Target: the SXP/RAL-2 family protein Ani s 5-like cation-binding domain-containing protein from Strongyloididae.

Target sequence: MIREGTETLPLTADEMKILTLVRDELTNKGKTSFDDFYQMLVEKNLELANKISSAREVWNSKFDHLQTDAKAWMEEVRQAKPSNGKTLTSEEMDEVMNRIRTSFNNLSDEAKKELEENFHAVVMQMGIENQNHMNGTTEGPNEE

Starting nanobody, numbered sequentially along the chain: EVQLVESGGGLVQAGGSLRLSCVASGINLWFHIIAWYRQPPGNERDWVATIFGFLAFHADSVKGRFTVSRDNAKNTLYLQMNSLEPEDTATYYCWDEESDIWGQGTLVTVSS

Here is the predicted structure of the unmutated complex.
């Protein structure tokens, strides 16, 4: 079965609370980097920090093997995130999503395939699967 | 105003599968931390799974059986539940961390 939109990491309820607390504290300090997150996580719970670090190493290995334009697209997705949890209006979100989808569609076929194979979760969360192979059965205006 | 509406609950036999949906309005799920919780009859609400960015986190009790996912274009959070056991019987809620809004819940009953 294909798991849409995410990479899975099992945690206890207490571990999830720690991740949330670390995220909240860093947000209050205006810090957004993974290194800041990881350093604080090590202080709070080393075993959890090791779980997160291992998952990140797998992610980094897949990222490092991407060709240049695929890497650039992934960075565009990352940079589209609003800082400090600011909520975008519906119009602002539509603009961001359309920009990201357009950038994806302009990628080479090889880059698209690399991203779909290695970062399927990211591609799915940007709504690109609906753009990628919609054929035959259109829902038209009734899908709104 | 923020609203979260769960659906997809019902009665299912042990070993079966069910997919829950949580449709959001008033927020954009993309950059939010959104979670599934469940409340078994007569018990406290338990964490099930969370989406944080492109990562998903699952409680050990549902590891390998449940998968949380998100479709940002439809502003919808999903919980795919496989290999269901009677212990999975509960009302399932979605929760947005930033707004602290809960949905009304959808009941899942797993029969032996």
């Amino acid at each position: 079965m294909i798991r849409e939109g995410t990479e899975t990491l099992p945690l206890t309820a207490d571990e999830m609370k720690i991740l949330t607390l670390v995220r909240d504290e860093l947000t209050n300090k205006g810090k957004t980097s993974f290194d800041d997150f990881y350093q604080m996580l090590v202080e709070k719970n080393l075993e959890l920090a090791n779980k997160i670090s291992s998952a990140r190493e797998v992610w980094n290995s897949k990222f490092d093997h991407l060709q240049t334009d695929a890497k650039a697209w992934m960075e565009e997705v990352r940079q589209a995130k609003p800082s400090n949890g600011k909520t975008l209006t519906s119009e602002e979100m539509d603009e961001v999503m359309n920009r990201i989808r357009t950038s994806f569609n302009n990628l080479s076929d090889e880059a698209k395939k690399e991203l779909e194979e290695n970062f399927h979760a990211v591609v799915m969360q940007m709504g690109i699967e609906n753009q990628n192979h919609m054929n035959g059965t259109t829902e038209g205006p009734n899908e709104e | 105003e923020v609203q979260l509406v769960e659906s997809g609950g019902g009665l299912v036999q042990a070993g079966g599968s069910l997919r829950l949906s949580c449709v959001a309005s008033g927020i954009n799920l993309w950059f939010h931390i959104i979670a599934w919780y469940r409340q078994p009859p007569g018990n406290e609400r338990d964490w099930v799974a969370t989406i944080f960015g492109f990562l998903a986190f699952h409680a050990d009790s549902v590891k390998g059986r449940f998968t949380v996912s998100r479709d940002n274009a439809k502003n919808t959070l999903y919980l795919q539940m496989n290999s269901l056991e009677p212990e999975d019987t509960a009302t399932y809620y979605c929760w947005d961390e930033e707004s602290d809004i809960w949905g009304q819940g959808t009941l899942v009953t797993v029969s032996s």

All structures and binding effects described here are computed, and only experiments could confirm them.

## Mutant 1: F31W, F57W, E98H

In the starting nanobody, the first parent, CDR1 Phe31 rests against target Ala80, Lys81, Pro82 and Met93, and CDR2 Phe57 against target Leu9, Leu11, Met16 and Leu19. CDR3 Glu98 has no steady partner. The modelled interface deteriorates, and the parent stays. The mutant cannot be placed reliably on the target, so contacts cannot show which change is responsible.

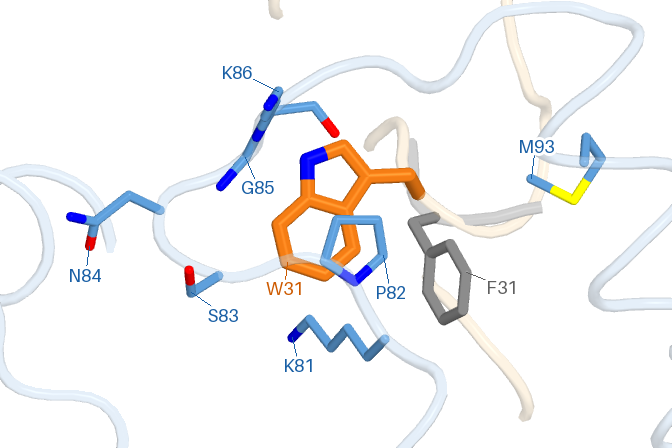
F31W laid onto the parent's pose near target Lys81, Pro82 and Met93, with the old side chain gray, the new one orange and target residues blue. Throughout, dashed lines are the polar contacts of just the one model drawn; the discussion ignores those that don't recur across predictions.

## Mutant 2: F54Y, A59S

Both changes are in CDR2, where Phe54 touches target Val122 and Ala59 grazes target Leu11. The result is a predicted loss, and neither is kept. No dependable pose emerges. Each change adds a hydroxyl beside a hydrophobic partner, so the cost of burying polar groups is a possible reason.

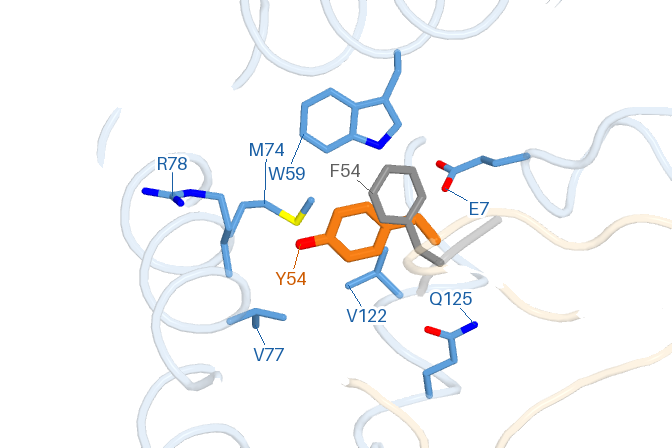
F54Y among target Trp59, Val77, Val122 and Gln125.

## Mutant 3: N28T, G53L, H58Y

CDR1 Asn28 touches target Met93. In CDR2, the Gly53 backbone hydrogen-bonds to target Gln125, and His58 pairs backbone to backbone with target Leu9 and Leu11. This mutant comes out behind in the prediction and is dropped. Its placement is uncertain; leucine may not fit where glycine sits, but that change is not isolated.

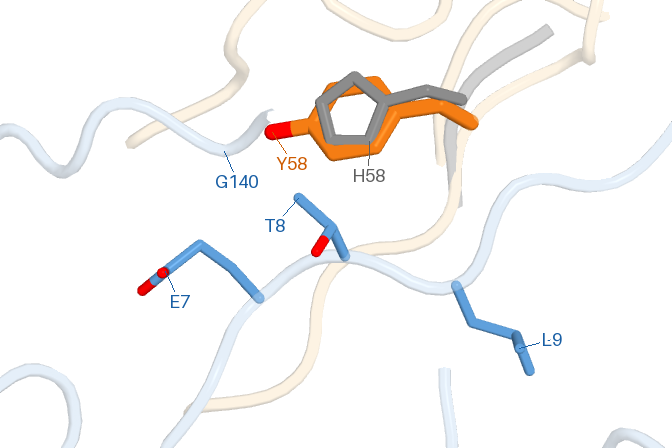
H58Y beside target Glu7, Thr8 and Leu9.

## Mutant 4: F57W

This single change enlarges binder Phe57, which sits among target Leu9, Leu11, Met16 and Leu19. A predicted loss follows, and phenylalanine stays. There is no reliable pose to inspect, but the bulkier indole probably suits this hydrophobic patch between strand and helix less well. It may also have contributed to the loss in mutant 1.

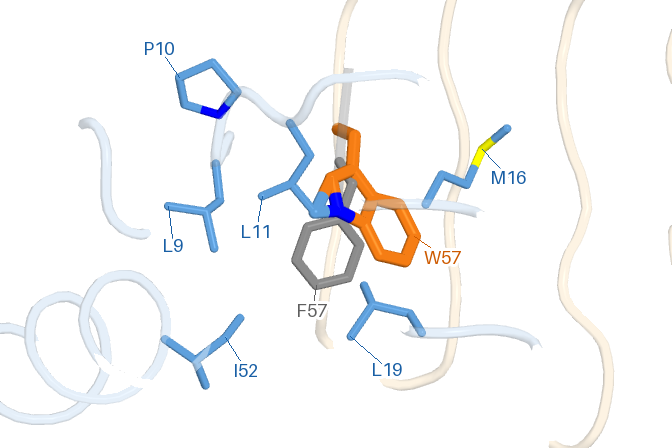
F57W with target Leu9, Leu11, Met16, Leu19 and Ile52.

## Mutant 5: F52M

CDR2 Phe52 lies against Arg23 on a target helix. With methionine, the modelled interface improves greatly, and this mutant becomes the parent. Met52 only brushes target Met16 and Thr20, while binder Asn72 gains a hydrogen bond to target Gln125 and binder Glu97 reaches target Thr20. The methionine's own contacts do not explain so large a gain. Replacing a rigid ring with a flexible chain may let the surrounding interface settle.

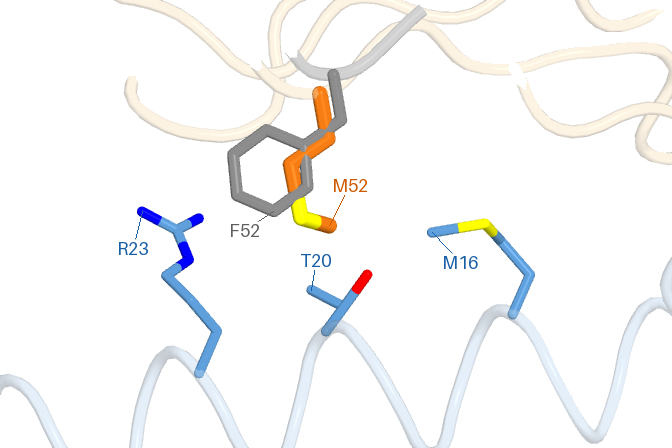
F52M facing target Met16, Thr20 and Arg23.

## Mutant 6: H58V, E98D

Besides its backbone pairing, binder His58 now touches and hydrogen-bonds to target Thr8; binder Glu98 still lacks a steady partner. The pair comes out ahead in the prediction and is carried forward. Val58 keeps the pairing and lies against target Thr8 and Pro10. Asp98 forms a salt bridge with target Arg23, despite the nearby negative charge of target Asp24. Valine's preference for strands and the new charge pair could both help, but their shares are unknown.

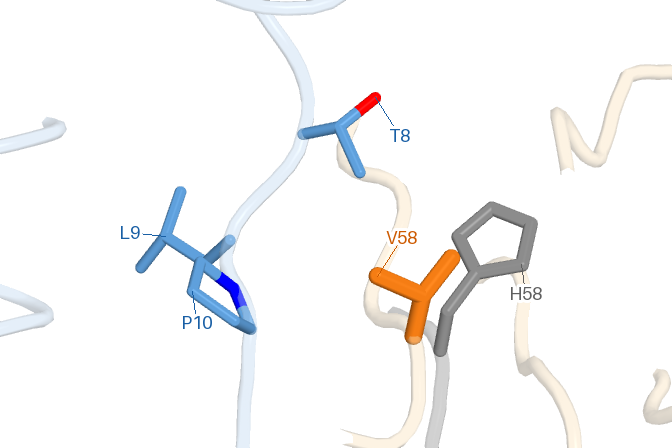
H58V alongside target Thr8, Leu9 and Pro10.

## Mutant 7: I33F, F57L, V58A

CDR1 Ile33 contacts target Thr20 and Arg23. Binder Phe57 covers its hydrophobic patch, now including target Ile52, and binder Val58 meets target Thr8 and Pro10. The modelled interface deteriorates sharply, so the parent stands. Phe33 loses Thr20, Leu57 falls short of Leu19 and Ile52, and Ala58 retains only the backbone pairing. Thinner side-chain contact across these sites is the likely cause.

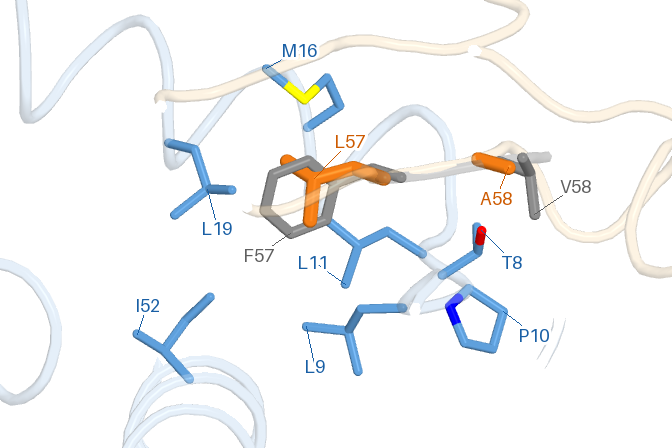
F57L and V58A with target Thr8, Pro10, Leu19 and Ile52.

## Mutant 8: A56K

CDR2 Ala56 touches target Thr8 and makes backbone hydrogen bonds with target Glu7 and Leu9. Lysine brings a predicted loss and is not kept. The Glu7 bond disappears, as do a hydrogen bond from binder Asn72 to target Gln125 and the contact of binder Ala73 with target Met97, although binder Asp60 gains backbone pairing with target Leu11. Accommodating the long, charged chain may shift the whole nanobody.

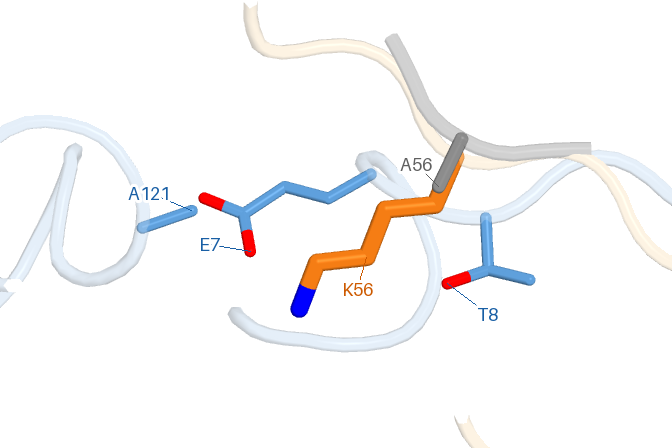
A56K near target Glu7, Thr8 and Ala121.

## Mutant 9: I33R, D98E

Binder Ile33 leans on target Thr20 and Arg23, and binder Asp98 forms a salt bridge with that arginine. The mutant comes out behind in the prediction, leaving the parent in place. Arg33 gains a salt bridge to target Asp24 but brings its positive charge close to Arg23, while Glu98 finds no lasting contact. Repulsion and the lost bridge plausibly outweigh the new one.

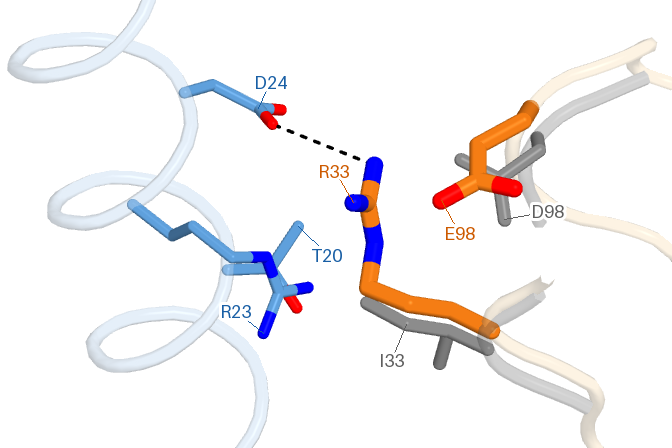
I33R and D98E around target Thr20, Arg23 and Asp24.

## Mutant 10: A56P

Proline replaces binder Ala56, whose backbone pairs with target Glu7 and Leu9. The prediction is essentially unchanged, and the parent keeps alanine. Pro56, lacking an amide hydrogen, loses the Glu7 bond but rests against target Glu7 and Thr8. Binder Gly53 and Asn72 lose hydrogen bonds to target Gln125, while new contacts include binder Met52 with target Arg23 and binder Leu55 with target Trp59. These trades appear to cancel.

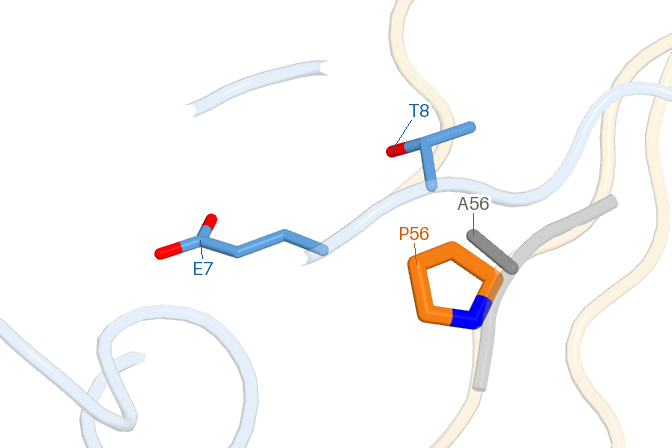
A56P next to target Glu7 and Thr8.

## Mutant 11: I33L

This change moves the branch point of binder Ile33, the partner of target Thr20 and Arg23. Mutant and parent come out about level in the prediction, so isoleucine remains. Leu33 holds the same partners, suggesting that either aliphatic shape serves. A new salt bridge from binder Lys74 to target Glu129 brings no evident net benefit.

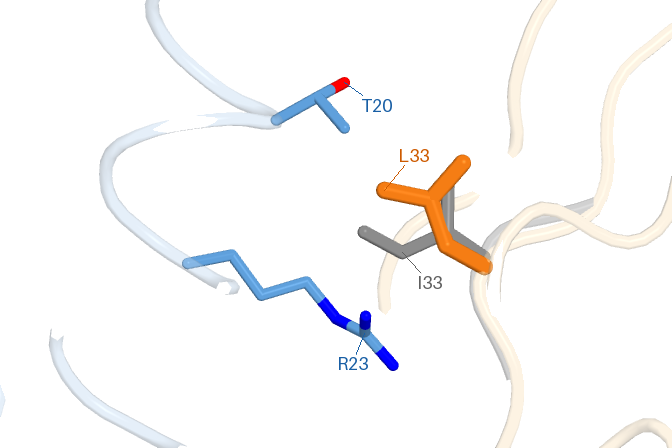
I33L opposite target Thr20 and Arg23.

## Mutant 12: T50W

The small CDR2 residue Thr50 touches target Met16. The predicted loss is large, and the change is discarded. No trustworthy pose results. Because binder Trp47 and Phe57 also gather around Met16, there is probably no room for another large ring.

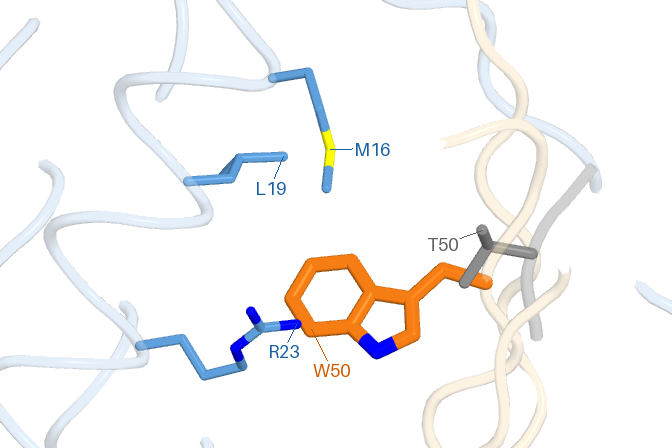
T50W by target Met16, Leu19 and Arg23.

## Mutant 13: N28R, L55M, E97Y

Binder Asn28 touches target Met93 and hydrogen-bonds to the backbone of target Leu88, while CDR2 Leu55 only skims target Glu7. CDR3 Glu97 contacts target Thr20 and forms a salt bridge with Arg23, but lies near the like-charged Asp24. Together the changes yield a predicted gain and a new parent.

Arg28 keeps Met93, hydrogen-bonds to the side chain and backbone of target Ser90, and forms a salt bridge with target Asp94. Tyr97 keeps Thr20 and hydrogen-bonds to Asp24, giving up the Arg23 bridge. Met55 makes only glancing contact with target Ala55. A better match to the two target aspartates is a plausible reason, though no change is tested alone.

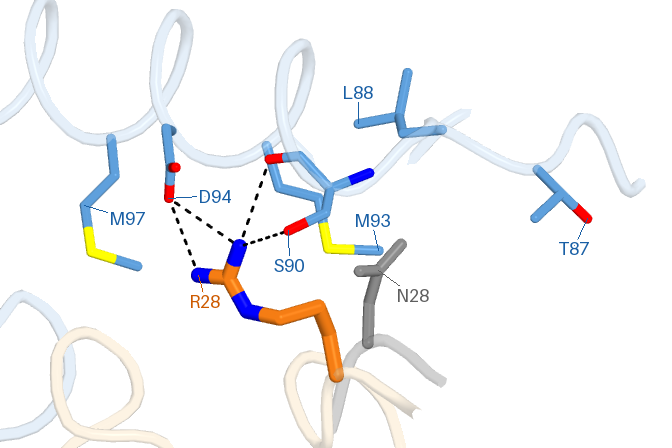
N28R with target Leu88, Ser90, Met93 and Asp94.

## Mutant 14: I33D, F57W

Binder Ile33 still meets target Thr20 and Arg23, and binder Phe57 spans target Leu9, Leu11, Met16, Leu19 and Ile52. This mutant falls far behind in the prediction and is dropped. Asp33 forms a salt bridge with Arg23 but loses Thr20. Hydrogen bonds from binder Phe31 to target Arg23 and from binder Arg28 to target Ser90 also vanish. Trp57 keeps the same partners, so its contacts reveal no defect, yet it was unfavorable alone. Both changes may contribute.

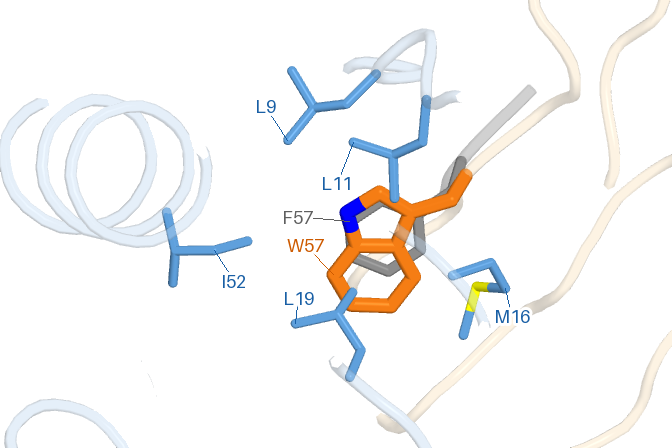
F57W amid target Leu9, Leu11, Met16, Leu19 and Ile52.

## Mutant 15: W30A, A56P

CDR1 Trp30 nestles among target Ala80, Met93, Val96, Met97, Ile100 and Met126, and binder Ala56 pairs with the backbone of target Leu9. The modelled interface deteriorates, and the parent is retained. Ala30 reaches only Met93, while Pro56 keeps the pairing and touches target Glu7 and Thr8. Binder Arg28 and Gly53 lose their hydrogen bonds to target Ser90 and Gln125, respectively. Since A56P alone was neutral in an earlier parent, emptying the hydrophobic pocket is the likelier cause.

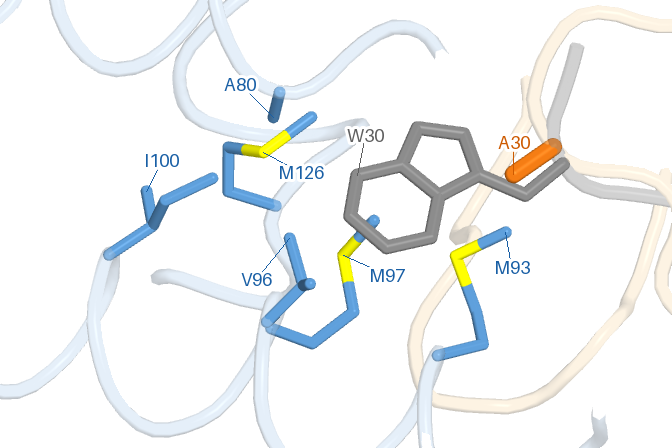
W30A with target Ala80, Met93, Val96, Met97, Ile100 and Met126.

## The final design

The best design is mutant 13, which carries N28R, F52M, L55M, H58V, E97Y and E98D. It comes out far ahead of the start in the prediction, with a confidently modelled interface.

Final sequence: EVQLVESGGGLVQAGGSLRLSCVASGIRLWFHIIAWYRQPPGNERDWVATIMGFMAFVADSVKGRFTVSRDNAKNTLYLQMNSLEPEDTATYYCWDYDSDIWGQGTLVTVSS

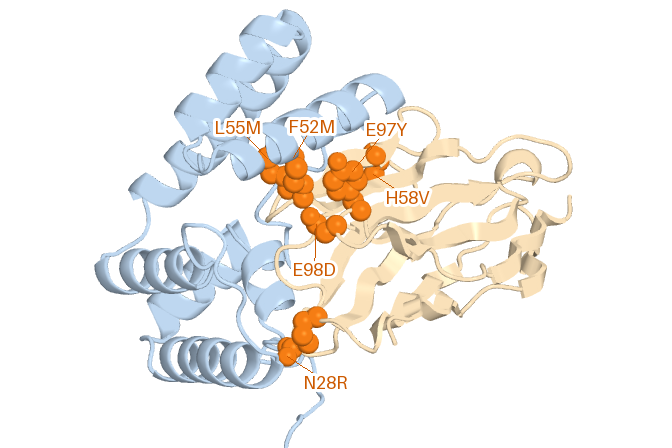
The whole final complex, with the target pale blue, the binder pale orange and side chains that differ from the start as orange spheres.

## What the predictions favor

The predictions favor two hydrophobic anchors on the binder: Trp30 in the pocket around target Met93 and Ile100, and Phe57 on the patch around target Leu11 and Met16, supported by binder Trp47 and a small Thr50. Binder positions 56 and 58 pair with the target strand, with alanine or proline suiting the first and valine the second. Binder Gly53, Phe54 and Asn72 hold target Gln125.

Facing the target helix that bears Thr20, Arg23 and Asp24, flexible methionine at binder position 52 is the clearest single gain, and isoleucine or leucine suits position 33. Binder Asp98, Tyr97 and Arg28 complement target Arg23, Asp24 and Asp94, respectively, though their gains, like that of Val58, come only from combined changes.

The changes to avoid, each a predicted loss alone, are tryptophan at binder position 50 or 57 and lysine at 56. Less directly, the combined mutants argue against shrinking Trp30 or Phe57 and against a charged or aromatic side chain at 33.